The target is an anti-sigma factor antagonist from Thermodesulfobacteriota, and the sequence used may be one domain of the full protein. The binder is a nanobody, numbered sequentially along its chain rather than by an antibody scheme. None of these binders has been made or assayed, so every structure and outcome is a computed prediction.

Target sequence: MDITCTLSNNRALVGLSGRMDAVTAPAFEQHCESLITQGTTAVIADMSGLEYISSAGLRSILSSAKKLRTAGGNLSFCGMTGMVDEVFRVSGFFKMFRVFATKDEALAE

Starting nanobody: QVQLQESGGGLVQAGGSLRLSCAASGRTFRIEVMGWFRQAPGKEREFVATILWSSGSPYYTDSVKGRFTISRDNAKNTVYLQMNSLKPDDTAVYYCAALDWPLTGPISAELMDYWGQGTQVTVSS

Backbone model:
Amino acid sequence: MDITCTLSNNRALVGLSGRMDAVTAPAFEQHCESLITQGTTAVIADMSGLEYISSAGLRSILSSAKKLRTAGGNLSFCGMTGMVDEVFRVSGFFKMFRVFATKDEALAE
Amino acid sequence: QVQLQESGGGLVQAGGSLRLSCAASGRTFRIEVMGWFRQAPGKEREFVATILWSSGSPYYTDSVKGRFTISRDNAKNTVYLQMNSLKPDDTAVYYCAALDWPLTGPISAELMDYWGQGTQVTVSS
Repeated sequence: MDITCTLSNNRALVGLSGRMDAVTAPAFEQHCESLITQGTTAVIADMSGLEYISSAGLRSILSSAKKLRTAGGNLSFCGMTGMVDEVFRVSGFFKMFRVFATKDEALAE
Repeated sequence: QVQLQESGGGLVQAGGSLRLSCAASGRTFRIEVMGWFRQAPGKEREFVATILWSSGSPYYTDSVKGRFTISRDNAKNTVYLQMNSLKPDDTAVYYCAALDWPLTGPISAELMDYWGQGTQVTVSS
């Protein structure tokens, strides 16, 4: 899984591509922890490049969201398609998080 | 951490009632949601009901609506599941679960933070 990050207006746009599973999900957690340490607590995860997410990936997202909330921020999502969109829907994540169709919509907030 | 202990399971005839209890101990101030899941033999663990700790707002899976009632006692850190009009299909191990995230509605079992040991409910025909 590849991770990109753009910082703007005290927000981080974190792009995810490939697969989020038990092997790769810790990198996302570590990236969110680094952002918190740097003082950035508003995070938008761009899911448009993510092709697969496992239950371990979902747990890592929830763990990261809790850390961001504790630090006074939040985690939101954009650009979900395919299998990842379906998994978010059946897991209950659409009721837990703000999810935008596009990154432009997420950034407009 | 948080420890969860279920009680109240047993054998009951179809049409009967049981009341499950789950007492939470440890760092309970972080709990935002408590709820119940169940697992029948050979099946995956499935969502039954949740209750939002702050408001007492419940959510139920469709197959138990009108028959099961979830409630809480914040002073005792305890959640209850009143199960009425029990059917053989309700036979399962019932698990108490807790989550450190406010949610109204269903959640995948794999996302819950804490689990009890489970209590068997058997409904005979």

The site is mostly helical. One stretch of the target supplies S55, L58, R59, L62, A65, K66 and R69, and another supplies S91, G92, F93, K95, M96 and F97, with G92 and F97 in loops. Hydrophobic and positively charged side chains thus lie close together.

The starting nanobody binds in the model mainly through CDR3, the third of its variable loops. Its W101, L103, I107 and L111 cover the hydrophobic residues, while E32 and D113 form salt bridges. Each mutant is built on and compared with the incumbent, the best design so far, which is initially the starting nanobody.

## Mutant 1: D113G

D113G is predicted to be deleterious. In the incumbent, D113 of CDR3 forms a salt bridge with the target's K66. Glycine removes the charge and makes the backbone more flexible, and the mutant has no reliable binding pose. The lost charge pair is a likely cause.

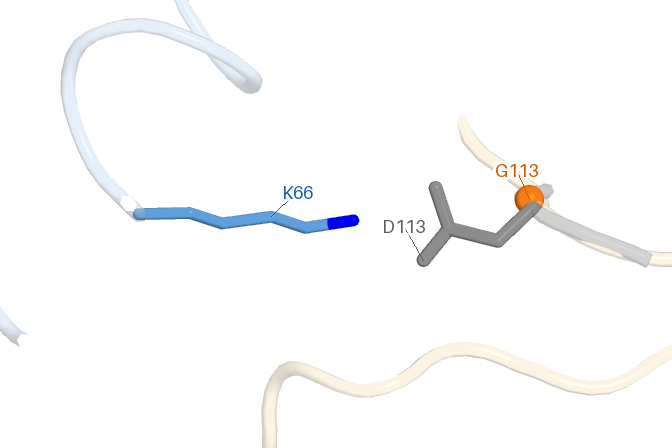
D113G overlaid on the incumbent's pose near K66, with the old side chain in gray, the new one in orange and target residues in blue. In every panel, a dashed line is a polar contact in that particular model; the discussion ignores those that don't recur across predictions.

## Mutant 2: E32H

The predicted effect of E32H is negative. E32, in CDR1, pairs with the target's R69. Histidine is shorter and mostly uncharged, so it presumably cannot replace that attraction. The model no longer places the nanobody with confidence.

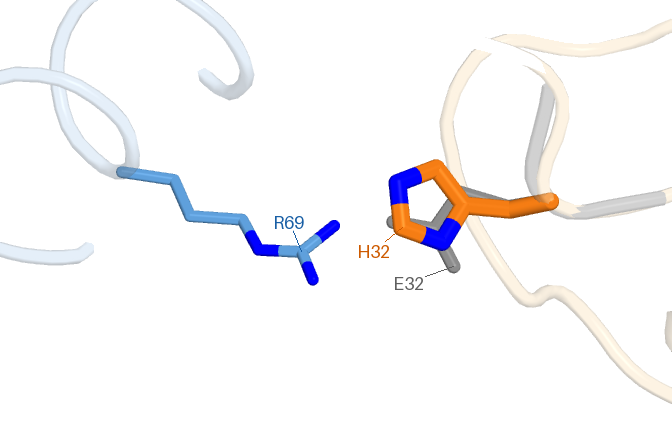
E32H beside target R69, superimposed on the incumbent's pose.

## Mutant 3: P102Q

P102Q is expected to hurt. P102 of CDR3 rests against the target's R69, and its ring restricts the loop backbone. Flexible, polar glutamine may give up both the fit and the restraint, although no dependable pose emerges to show this.

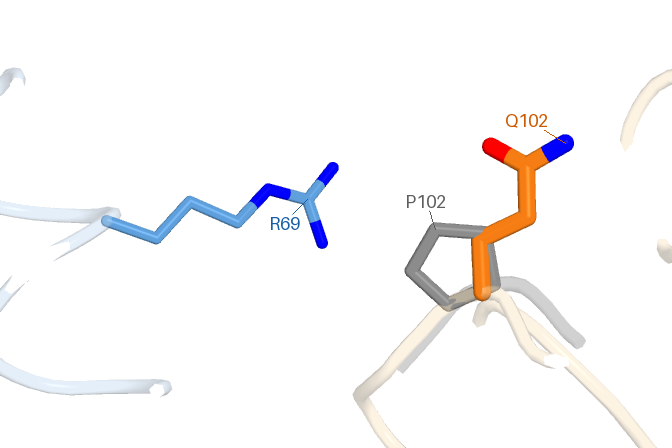
P102Q and target R69, drawn on the incumbent's pose.

## Mutant 4: E110D+L111F

Together, E110D+L111F are predicted to be deleterious. In CDR3, E110 touches the target's S55, and L111 lies against L58, R59 and F93. One mutation shortens an acid and the other enlarges a hydrophobic side chain. The resulting pose is uncertain, and neither mutation can be singled out.

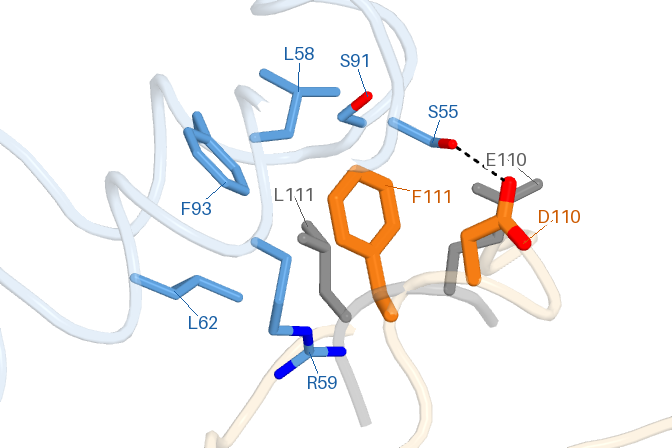
E110D+L111F with target S55, L58, R59, L62, S91 and F93.

## Mutant 5: P102Y

For P102Y, the predicted effect is negative. An aromatic ring can in principle stack on an arginine such as the target's R69, but no convincing complex appears. Like glutamine, tyrosine lacks the backbone constraint of proline, which may be the shared problem.

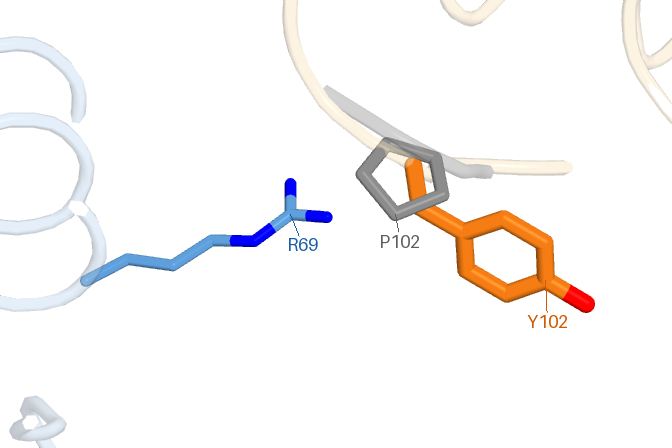
P102Y near target R69, overlaid on the incumbent's pose.

## Mutant 6: D113Y

D113Y is expected to hurt binding. Tyrosine puts a neutral ring where aspartate pairs with the target's K66, and the docking becomes uncertain. Neither a tiny residue nor a bulky one serves here, which suggests that charge matters.

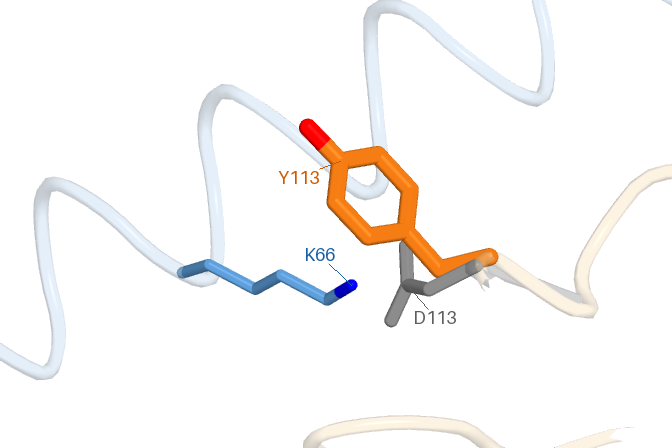
D113Y and target K66, superimposed on the incumbent's pose.

## Mutant 7: P102I+G105E

The pair P102I+G105E is predicted to be deleterious. Besides replacing the proline next to the target's R69, it adds an acid at CDR3 position 105, where glycine only grazes the target's K95. A new salt bridge is conceivable, but there is no trustworthy pose to support one. Either mutation could be responsible.

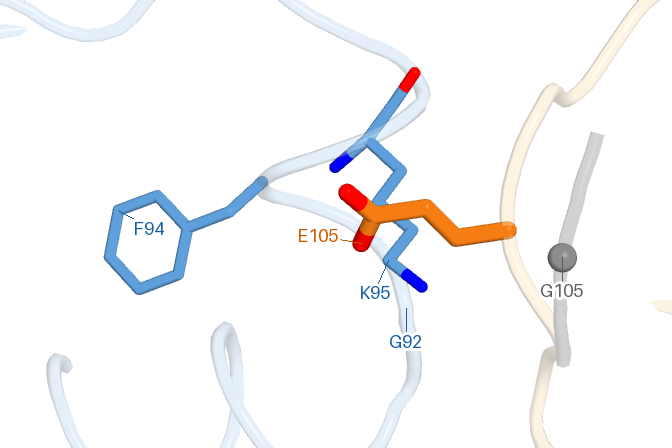
G105E on the incumbent's pose, with target G92, F94 and K95.

## Mutant 8: L103Y

L103Y is predicted to be beneficial. L103 of CDR3 lies against the target's K95 and M96, and tyrosine keeps those contacts while also reaching G92. Glycine leaves room for a flat ring to approach the target backbone, which may explain the gain. A backbone hydrogen bond between the binder's S108 and the target's S91 disappears, yet the mutant becomes the incumbent.

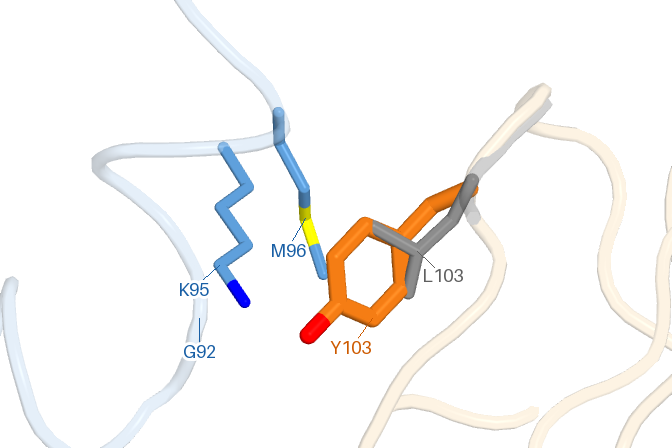
L103Y with target G92, K95 and M96.

## Mutant 9: D113N

The predicted effect of D113N is strongly negative. Asparagine has nearly the size and shape of aspartate but cannot form a salt bridge with the target's K66, and the mutant has no reliable pose. This is the cleanest evidence that position 113 needs its charge.

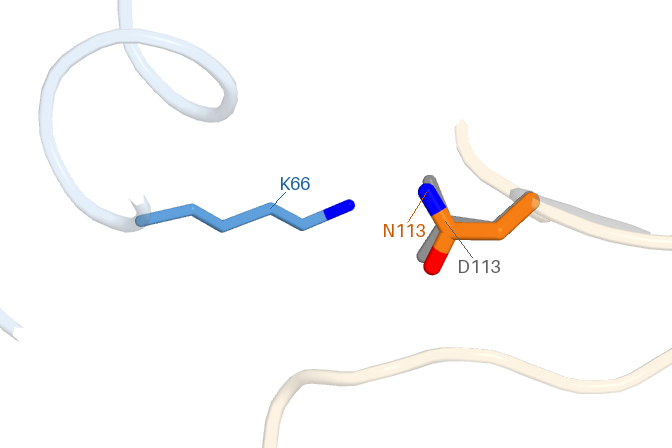
D113N beside target K66, overlaid on the incumbent's pose.

## Mutant 10: W101F

W101F is predicted to be neutral. W101 of CDR3 sits among the target's L62, A65, K66, R69, M96 and F97, and phenylalanine touches the same residues. A smaller aromatic ring seems adequate in this background. With no clear gain, the incumbent keeps its tryptophan.

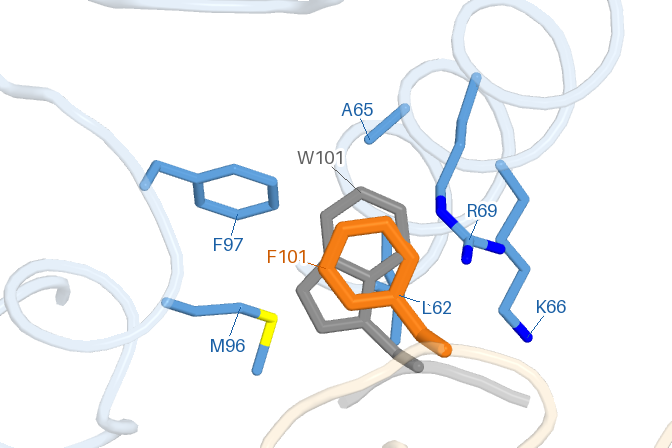
W101F among target L62, A65, K66, R69, M96 and F97.

## Mutant 11: W101I

W101I is expected to hurt badly. Isoleucine is hydrophobic, but it is small and branched close to the backbone. It probably cannot span the target surface from L62 to F97 as a ring does, and the model finds no convincing placement.

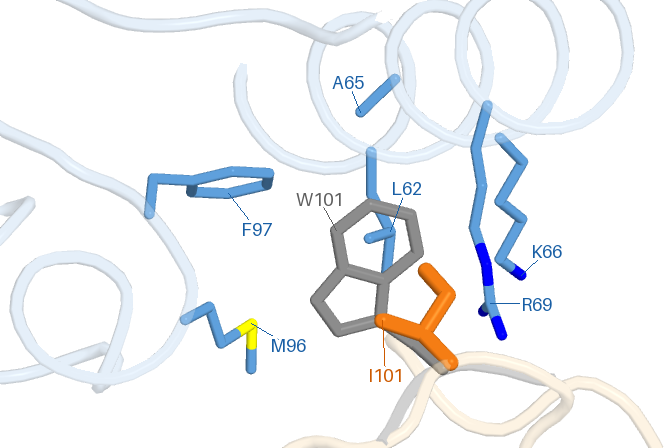
W101I on the incumbent's pose, with target L62, A65, K66, R69, M96 and F97.

## Mutant 12: W101Y+L111Y

W101Y+L111Y has a negative predicted effect. Y101 keeps the contacts of tryptophan except the target's L62. Y111 retains the target's L58, R59, L62 and F93 and adds S91, while the binder's D100 now touches K66. Extra contacts therefore need not mean improvement. Placing hydroxyl groups on a largely hydrophobic surface may be costly, but the two mutations cannot be separated.

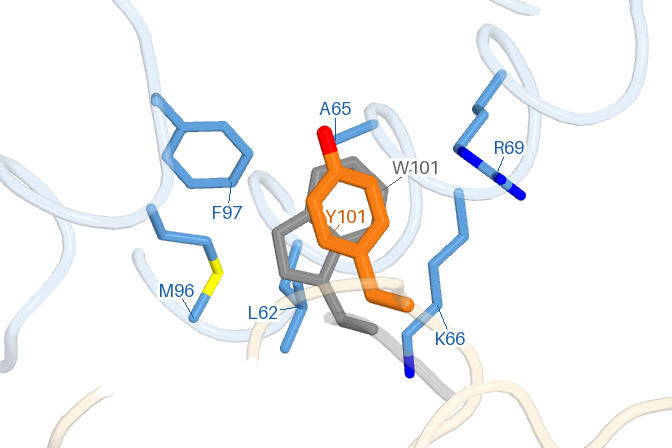
W101Y with target L62, A65, K66, R69, M96 and F97.

## Mutant 13: W101L

W101L is predicted to be strongly deleterious. Leucine branches farther from the backbone than isoleucine, yet it also yields no dependable pose. The target's patch around L62, M96 and F97 appears to need a broad aromatic face, beyond simple hydrophobicity.

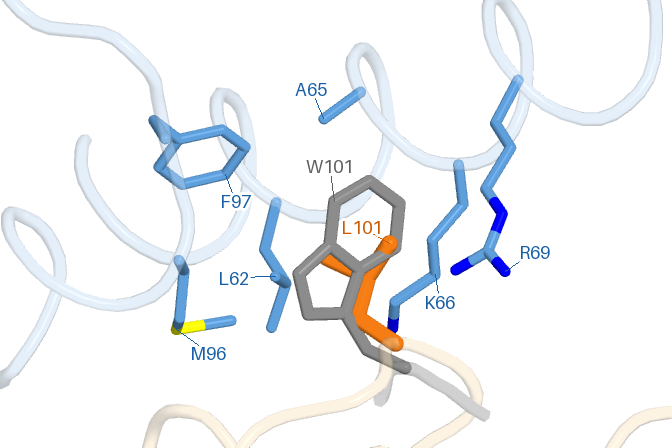
W101L overlaid on the incumbent's pose, with target L62, A65, K66, R69, M96 and F97.

## Mutant 14: D113W

With D113W, the predicted effect is large and negative. The salt bridge to the target's K66 is exchanged for a bulky indole ring, and the pose becomes uncertain. Crowding may contribute, but the common feature of all the replacements here is the missing negative charge.

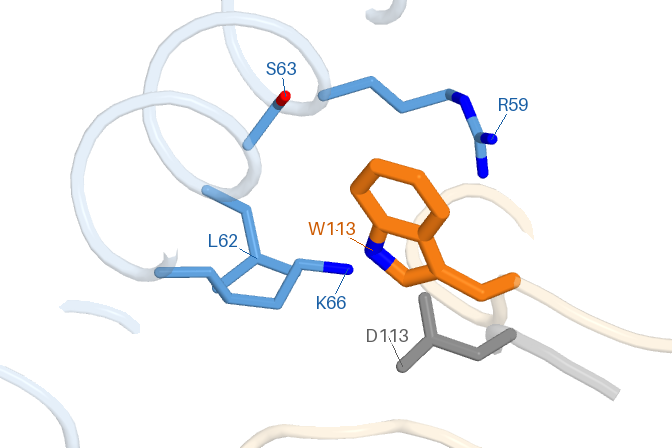
D113W with target R59, L62, S63 and K66.

## Mutant 15: W101F+P102G

W101F+P102G is expected to hurt greatly. The incumbent's ring sits on the target's hydrophobic patch with its proline against R69, whereas the mutant cannot be placed confidently. Since W101F alone is neutral on this same incumbent, the loss points to P102G, alone or in combination. Glycine plausibly loosens the loop that positions the ring.

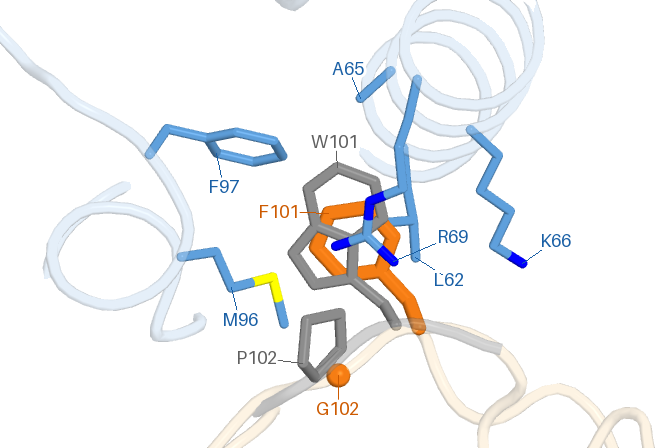
W101F+P102G with target L62, A65, K66, R69, M96 and F97.

## Mutant 16: P106S

P106S is expected to help. Proline and serine at this CDR3 position both only brush the target's S91, so the contacts do not explain the gain. A change in loop flexibility is one possibility. The mutant becomes the incumbent, now carrying L103Y+P106S.

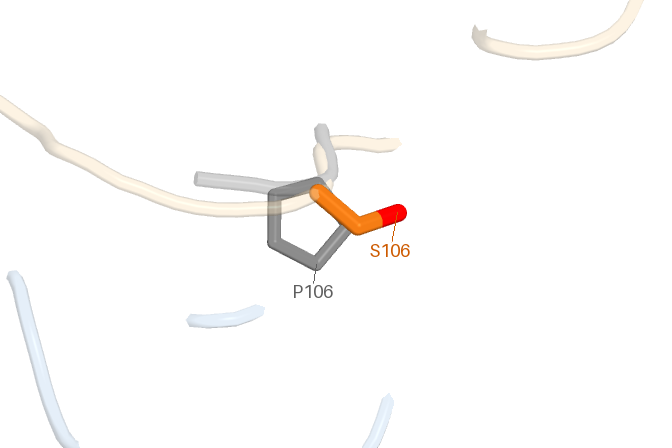
P106S, with no target residue near enough to be drawn.

## Mutant 17: L52I

The predicted effect of L52I is negative. Neither leucine nor isoleucine at this CDR2 position makes lasting contact with the target. The interface offers no explanation, and the cause may lie within the nanobody. The incumbent keeps L52.

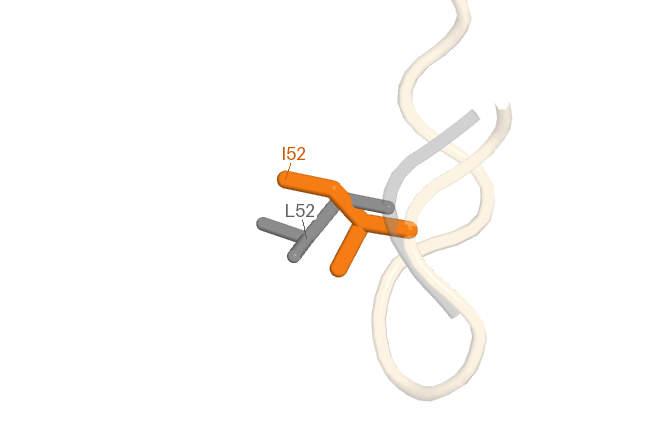
L52I, with no target residue within drawing range.

## Mutant 18: I107L+S108L

I107L+S108L is predicted to be strongly beneficial. In CDR3, I107 lies against the target's M96, whereas L107 only skims it. S108 has no persistent contact in the incumbent, while L108 settles against the target's S91. The added nonpolar surface may seal this edge of the interface, but the credit belongs to the pair. Both mutations pass into the new incumbent.

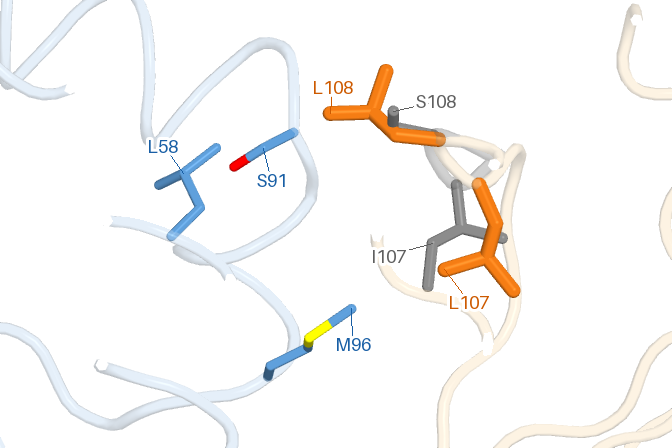
I107L+S108L with target L58, S91 and M96.

## Mutant 19: W101F+E110D

W101F+E110D is expected to hurt substantially. In this incumbent, W101 also donates a hydrogen bond to the backbone of the target's M96. Phenylalanine keeps the packing but cannot make that bond. D110 trades the contact of E110 with the target's S55 for a salt bridge with R59.

The partners of the target's R69 also change. The binder's D100 loses its salt bridge and backbone hydrogen bond to it, while E32 gains a salt bridge and P102 a packing contact. The lost bonds may outweigh the new ones. W101F was neutral only in an earlier background, so the loss cannot be assigned to E110D alone.

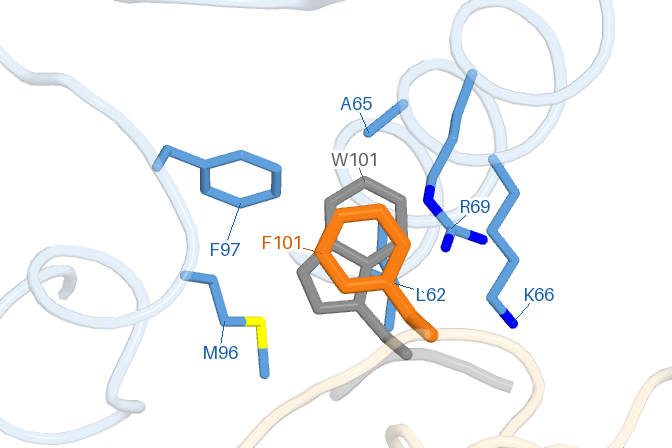
W101F with target L62, A65, K66, R69, M96 and F97.

## The resulting design

The best design overall is mutant 18, which carries L103Y+P106S+I107L+S108L. Its predicted binding is far better than that of the start, and its interface is modelled with confidence.

Final sequence: QVQLQESGGGLVQAGGSLRLSCAASGRTFRIEVMGWFRQAPGKEREFVATILWSSGSPYYTDSVKGRFTISRDNAKNTVYLQMNSLKPDDTAVYYCAALDWPYTGSLLAELMDYWGQGTQVTVSS

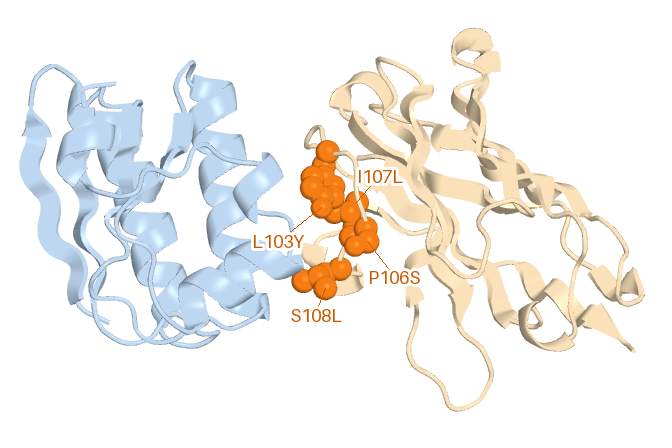
The whole final complex, with the target in pale blue, the binder in pale orange and side chains that differ from the start as orange spheres.

## What the target wants

The predictions favor a CDR3 that combines hydrophobic packing with well-placed acids. Binder position 101 needs an aromatic ring over the target's L62, A65, M96 and F97, and tryptophan can also hydrogen-bond to the M96 backbone. Tyrosine at 103 covers the target's G92, K95 and M96. L111 lies against its L58, R59, L62 and F93, with E110 beside S55. Serine at 106 and the leucine pair at 107 and 108 are also favored, with L108 against the target's S91.

The target's K66 calls for aspartate at binder position 113. Its R69 also takes an acidic partner, E32 at the start and D100 in the final design.

The predictions argue against neutralizing D113, putting an aliphatic residue at 101, replacing P102, or making E32H or L52I. They also disfavor the larger rings tried at 111 and the shorter acid at 110, although those appear only in double mutants.